Editing a minibinder against bacterial glutaredoxin

The target was a bacterial glutaredoxin, with this sequence: MKKITIYSTRICPYCVRAKNFFNKKNLEYTEIMIDRDPEQMREMMEKSGRQSVPQIFIGDYHVGGFDDLIEYDMDGKLEGLLG

The starting binder had this sequence: MKKLFEEVEKIKTPEEALEFAKKLKKEIDKEAEKVKKEGEKRKKEATFLEDQQAAIKNTIDQLEKDKEEDEELLELAKKSIVILLKEFLEFLAQ

Structure prediction before any mutation:
Amino acid sequence: MKKITIYSTRICPYCVRAKNFFNKKNLEYTEIMIDRDPEQMREMMEKSGRQSVPQIFIGDYHVGGFDDLIEYDMDGKLEGLLG
Amino acid sequence: MKKLFEEVEKIKTPEEALEFAKKLKKEIDKEAEKVKKEGEKRKKEATFLEDQQAAIKNTIDQLEKDKEEDEELLELAKKSIVILLKEFLEFLAQ
Repeated sequence: MKKITIYSTRICPYCVRAKNFFNKKNLEYTEIMIDRDPEQMREMMEKSGRQSVPQIFIGDYHVGGFDDLIEYDMDGKLEGLLG
Repeated sequence: MKKLFEEVEKIKTPEEALEFAKKLKKEIDKEAEKVKKEGEKRKKEATFLEDQQAAIKNTIDQLEKDKEEDEELLELAKKSIVILLKEFLEFLAQ
């Protein structure tokens, strides 16, 4: 099963929602905090092309933010990404 | 609606942010209990309000842990409060 990664900050409503979504599905994730961490911020920006949180990855695949995650789930595509 | 957002803009200390966040949490909790009692047809609304509760709690918990004037934390808290307030008021208006 592919690794789920979420880039977050200490206070982030959409990050909380993404984590709740994964918890409800019993899916484990690794959280990477970018506040006060320029290197992690740069890594997120390089991998996602975005400056905002959350940014969600399944393996190397960039899912996007919370709205993108929900869209993948509603379209039935999330399980395929997880493998 | 404008008055509440103006109040958030005037927040200058973590203590003021915490006070506002607690007031917002109280209103979110009241609506969440009401929607829960109305049963299954409002499941999507209950999920939204549960997420609101979790997000505002996160903001409160982080502000309560901060013993120093952390400007970045304050800005994150203010952004969170604006987002949660906007979404909550839009929810109530529907």

Nothing here was measured at the bench: the structures and the outcomes were all computed predictions.

Step 1. With the binder edits p.Ala55Ile and p.Val82Ala, the modelled interface improved over the starting design. In helix 3, Ala55 had rested against the target's Pro13, whereas isoleucine reached the target's Val16 and Arg17 as well. A larger, branched hydrocarbon plausibly suited this patch, since even arginine offers a nonpolar stem. Position 82, in helix 4, had no lasting target contact either way. Elsewhere, binder Glu72 lost its salt bridge to target Arg36, and binder Ile83 and Leu84 eased off target Pro13. Ile55 seemed the likelier contributor, but neither edit was tested alone. Both were carried forward in the reference, the best design so far, on which each next step was built and judged.

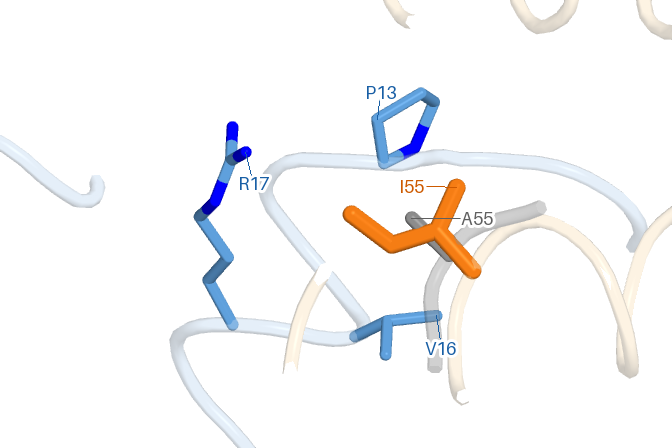
The binder edit p.Ala55Ile, with the old side chain in gray, the new one in orange, and target Pro13, Val16 and Arg17 in blue. Each close-up shows one of several predicted models, with close polar atoms joined by dashes; the discussion ignores those that don't recur across predictions.

Step 2. The modelled interface deteriorated with p.Leu76Ala, in helix 4. Leucine had lain against the target's Thr9 and Asp35, while alanine touched target Ile11 instead. Binder Glu72 also ceased to sit near the like charge of target Asp35, but any relief was apparently too small to repay the lost packing. Leu76 stayed.

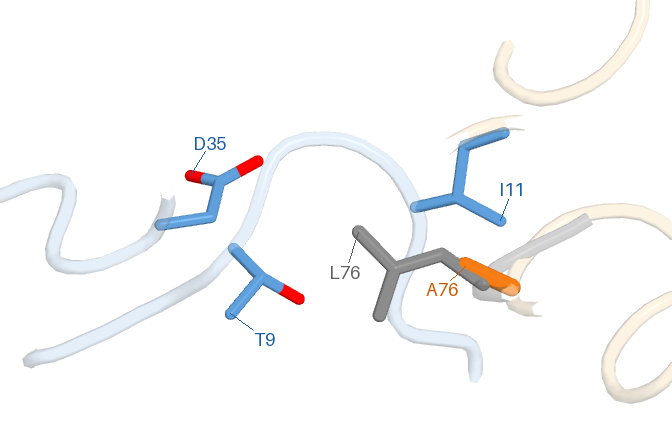
The edit p.Leu76Ala beside target Thr9, Ile11 and Asp35.

Step 3. Next came p.Asp51Ala, p.Asp70Ser and p.Glu87Tyr, and the modelled interface deteriorated sharply. In the reference, Asp51 of helix 3 leaned on target Arg17 and hydrogen-bonded to target Asn20. Asp70, in a loop, formed salt bridges with target Arg10 and Arg36, as Glu87 of helix 4 did with target Arg17. The variant could not be placed reliably on the target and was dropped. Stripping away acids that faced an arginine-rich surface was the probable cause, though the share of each remained unknown.

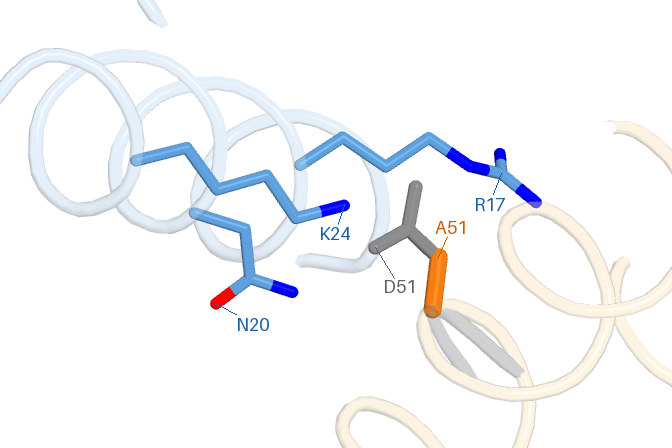
The edit p.Asp51Ala, with the variant laid onto the earlier design's pose, near target Arg17, Asn20 and Lys24.

Step 4. Combining p.Asp51Thr, p.Ala54Glu and p.Leu76Phe made the modelled interface deteriorate. Thr51 only grazed target Arg17 and Asn20, giving up aspartate's charge and hydrogen bond. In helix 3, where Ala54 had hardly reached the target, Glu54 met target Val16 and hydrogen-bonded to target Asn20. Phe76 kept leucine's partners and added target Ile11. Binder Gln52 gained a hydrogen bond to target Arg17, while binder Asn58 lost touch with target Val16. The new contacts may not have made up for Asp51, but the edits were not separated, and none was kept.

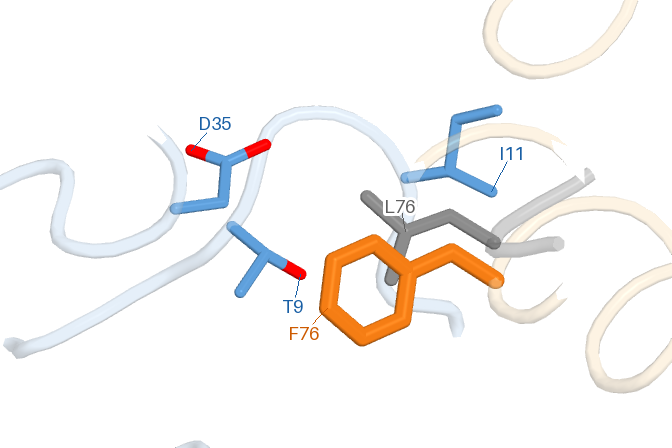
The edit p.Leu76Phe with target Thr9, Ile11 and Asp35.

Step 5. On its own, p.Ala54Lys caused the modelled interface to deteriorate. Like alanine, lysine merely brushed target Val16 and Asn20, so the contacts did not explain the result. An added positive charge may have been unwelcome near the target's basic helix. The reference retained Ala54.

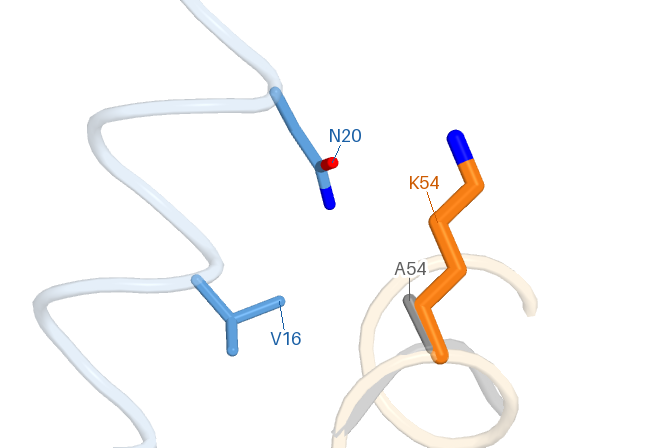
The edit p.Ala54Lys near target Val16 and Asn20.

Step 6. After p.Leu76Arg and p.Glu87Asp, both in helix 4, the modelled interface deteriorated severely. No dependable arrangement of the complex emerged, and the pair was discarded. Arginine put a positive charge where leucine had nestled against target Thr9 and Asp35, and aspartate shortened the acid that had reached target Arg17. Either could have been responsible, since a salt bridge needs reach as well as charge, and a charged group is costly to bury.

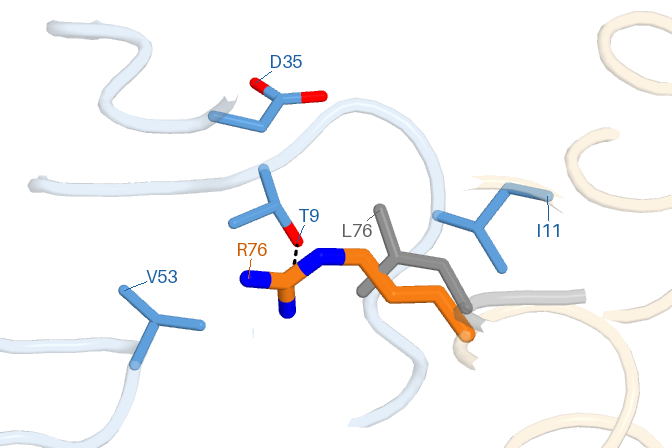
The edit p.Leu76Arg among target Thr9, Ile11, Asp35 and Val53.

Step 7. The single edit p.Ile81Met, in helix 4, improved the modelled interface greatly. Neither residue held a steady contact with the target, so direct contacts gave no explanation. Methionine is more flexible than the beta-branched isoleucine and generally sits well in helices, so it may have helped to settle the helix that presented binder Ser80 and Glu87. This variant became the reference.

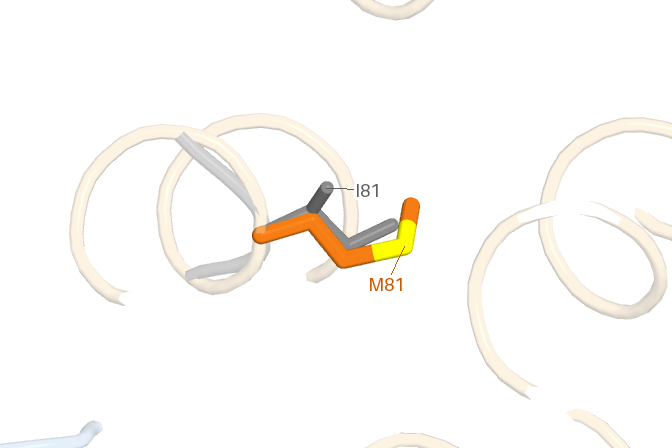
The edit p.Ile81Met, with no target residue close enough to be drawn.

Step 8. With p.Ser80Ala, one position earlier in that helix, the modelled interface deteriorated markedly. Serine had sat against target Pro13, and the alanine variant had no trustworthy placement. Only a hydroxyl group had been removed, and serine had shown no hydrogen bond to the target, so the contacts left the size of the effect unexplained. The reference was unchanged.

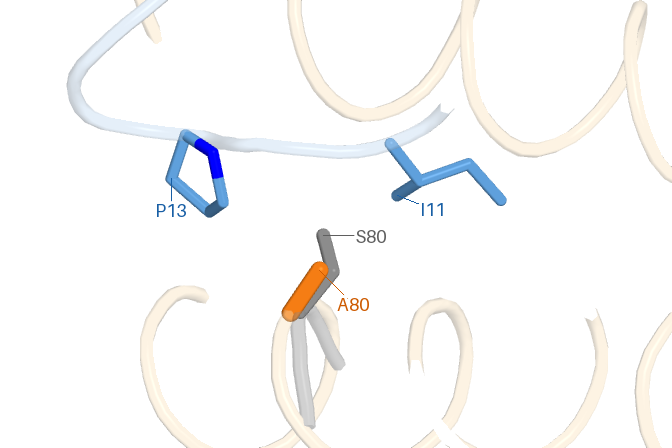
The edit p.Ser80Ala next to target Ile11 and Pro13.

Step 9. When p.Pro14Lys, p.Ser80Ala and p.Ile83Met were made together, the modelled interface improved. Ala80 lay against target Pro13, as serine had. In helix 4, Ile83 had only skimmed that proline, whereas Met83 contacted both it and target Tyr14, as suits a long, pliable side chain beside two rings. Binder position 14, in helix 2, had no stable target contact before or after. Binder Glu50 gained a salt bridge to target Lys24, and binder Asn58 lost its contact with target Val16. An edit that had been harmful alone was thus accommodated in company, perhaps through the packing of Met83, although an indirect effect of binder Lys14 could not be excluded. All three edits entered the reference.

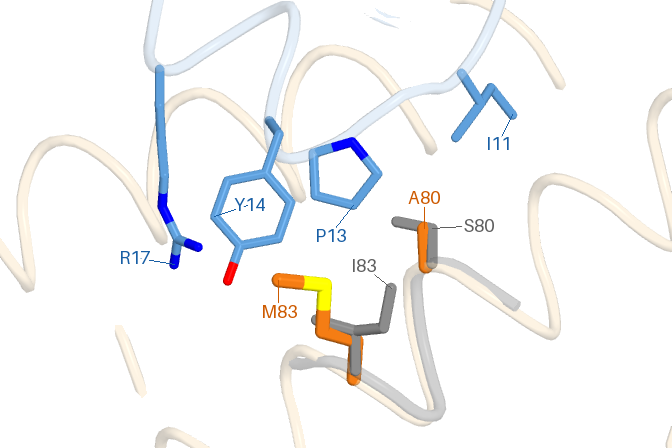
The edits p.Ile83Met and p.Ser80Ala with target Ile11, Pro13, Tyr14 and Arg17.

Step 10. The edits p.Lys67Glu, p.Glu71Pro and p.Lys79Met left the modelled interface essentially unchanged. Position 67 lay in a loop and the others in helix 4, and none engaged the target consistently in either form. That probably explained why even a charge reversal made little difference. They were not adopted.

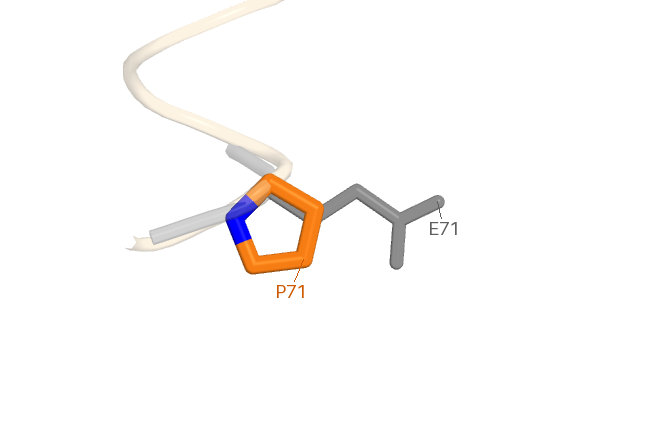
The edit p.Glu71Pro, with no target residue near enough to show.

Step 11. The modelled interface held about level with p.Leu18Ile. This exchanged one hydrophobic isomer for another in helix 2, where neither had a persistent target contact. The reference kept leucine.

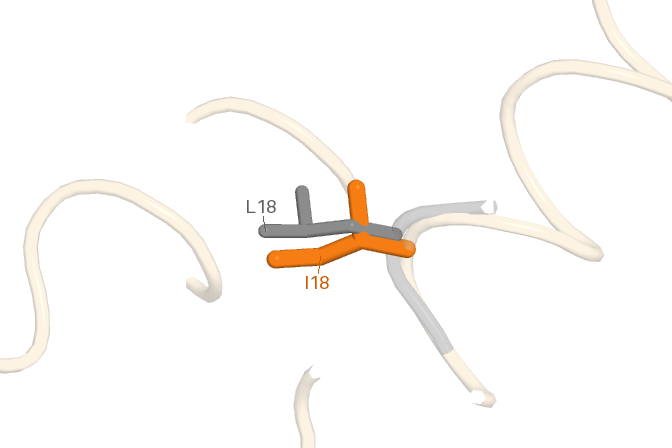
The edit p.Leu18Ile, with no target residue within drawing range.

Step 12. Under p.Thr47Glu, in helix 3, the modelled interface deteriorated steeply. Threonine had made only glancing contact with target Lys24. A glutamate might have been expected to pair with that lysine, yet the complex could no longer be modelled with confidence. Target Lys24 already had a partner in binder Glu50, and another acid about a turn from binder Glu50 and Asp51 may have crowded like charges together. The edit was rejected.

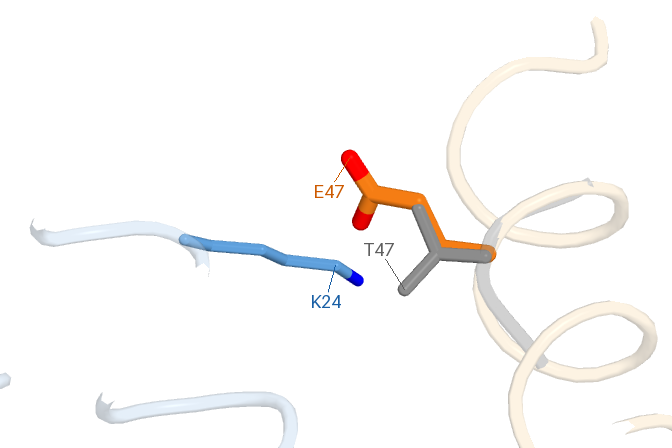
The edit p.Thr47Glu beside target Lys24.

Step 13. The charge reversal p.Glu6Lys, in helix 1, made the modelled interface deteriorate greatly. Neither side chain had a regular partner on the target, so the contacts offered no reason. A disturbance of the binder's own charge pairing, or of its attraction to a basic site, was only a conjecture. Glu6 remained.

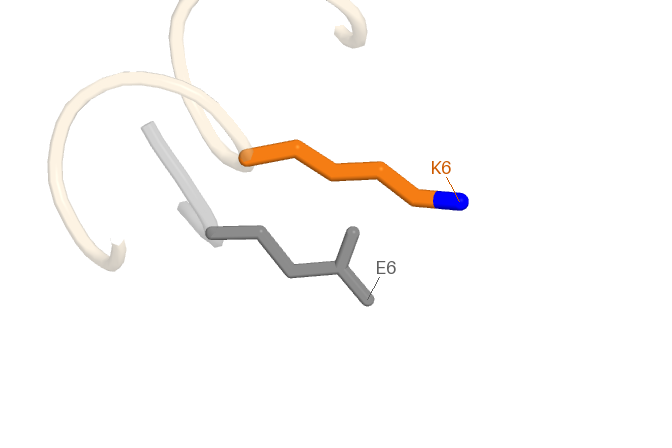
The edit p.Glu6Lys, with no target residue close enough to appear.

Step 14. Together, p.Lys10Asn, p.Thr47Glu and p.Lys67Glu brought a large deterioration of the modelled interface. Binder Lys10, in helix 1, and Lys67, in the loop, had made no sustained target contact, and Thr47 had just grazed target Lys24. The variant's position on the target was uncertain, and it was set aside. Glu47 was the natural suspect, having done similar damage alone.

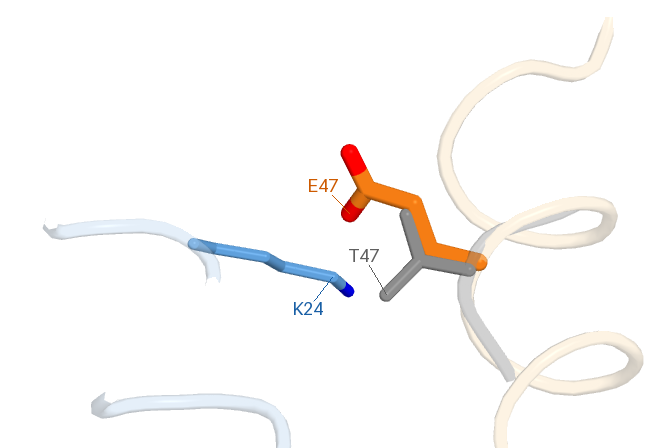
The edit p.Thr47Glu in the three-edit variant, with target Lys24.

Step 15. With p.Glu7Gln and p.Leu18Ile, the modelled interface stayed much as it was, and neither edit was retained. These sites in helices 1 and 2 lacked steady target contacts before and after. Neutralizing binder Glu7 was tolerated here, which suggested that not every acid in helix 1 was needed.

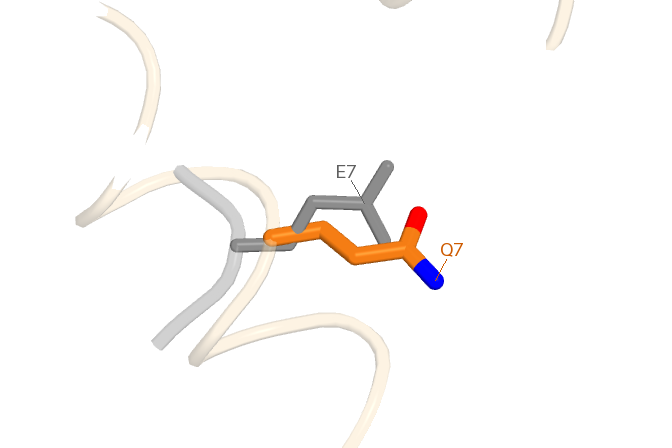
The edit p.Glu7Gln, with no target residue near enough to draw.

Step 16. Near the end of helix 4, p.Phe91Leu made no appreciable difference to the modelled interface. Neither residue settled against the target. The salt bridge between binder Glu50 and target Lys24 disappeared, which suggested that this pairing contributed little. The reference stood.

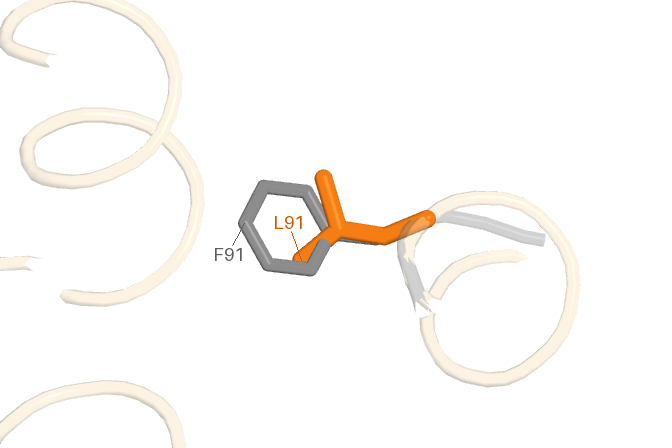
The edit p.Phe91Leu, with no target residue in drawing range.

Step 17. The modelled interface deteriorated heavily with p.Glu9Lys and p.Thr47Glu. Binder Glu9, in helix 1, had had no steady hold on the target, and Thr47 had lain at the fringe of target Lys24. As with every variant carrying Glu47, no reliable complex emerged, so any separate effect of Lys9 was hidden. Neither edit was kept.

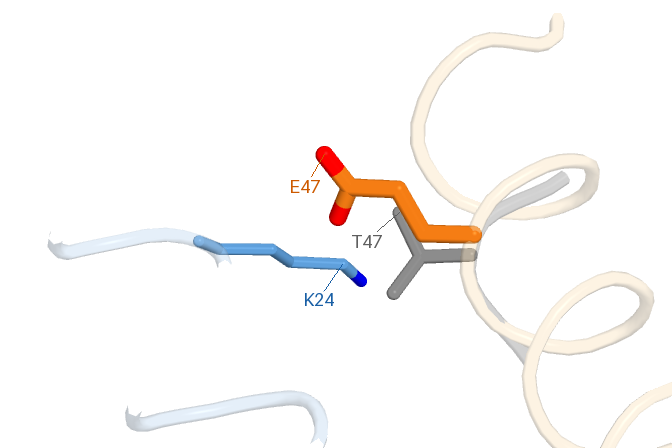
The edit p.Thr47Glu in the two-edit variant, with target Lys24.

Step 18. Tried alone, p.Glu71Pro left the modelled interface about the same and was not taken up. Neither residue made lasting contact with the target. Proline is often tolerated at the start of a helix, where its missing amide hydrogen matters little, and that probably applied here in helix 4.

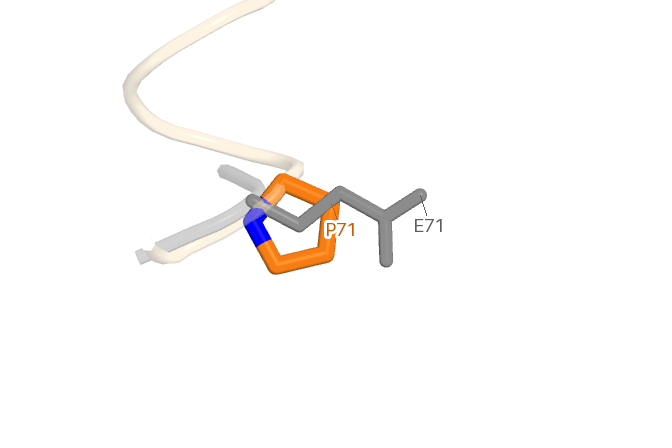
The single edit p.Glu71Pro, with no target residue close enough to show.

The best design overall came from step 9, and its modelled interface was greatly improved over the start and confidently predicted. It carried p.Pro14Lys, p.Ala55Ile, p.Ser80Ala, p.Ile81Met, p.Val82Ala and p.Ile83Met.

Its sequence was: MKKLFEEVEKIKTKEEALEFAKKLKKEIDKEAEKVKKEGEKRKKEATFLEDQQAIIKNTIDQLEKDKEEDEELLELAKKAMAMLLKEFLEFLAQ

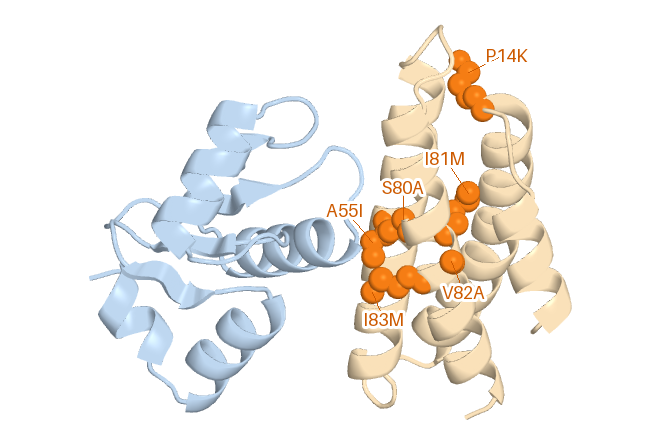
The whole final complex, with the target in pale blue, the binder in pale orange, and the side chains that differ from the start as orange spheres.

The predictions favored a largely nonpolar center on binder helices 3 and 4. Ile55 supplied a branched hydrophobic side chain for target Pro13, Val16 and Arg17, and Met83 a flexible one for target Pro13 and Tyr14. Binder Thr59, Gln62 and Leu73 covered target Ile11, while binder Asn58 hydrogen-bonded to the backbone of target Arg10. Position 80 held a small residue against target Pro13, with alanine succeeding only alongside binder Lys14 and Met83. Methionine was strongly favored at binder position 81 despite having no steady target contact.

Around that center, the predictions favored acids facing the target's arginines: binder Asp51 and Glu87 at target Arg17, and binder Asp70 at target Arg10 and Arg36, with binder Glu72 also pairing with that Arg10 in the best design. They disfavored the combinations that removed or shortened acids at binder positions 51, 70 or 87, and every variant that replaced binder Leu76, although that leucine was no longer among the best design's main contacts. They also argued against placing glutamate at position 47, or lysine at position 6 or 54, of the binder.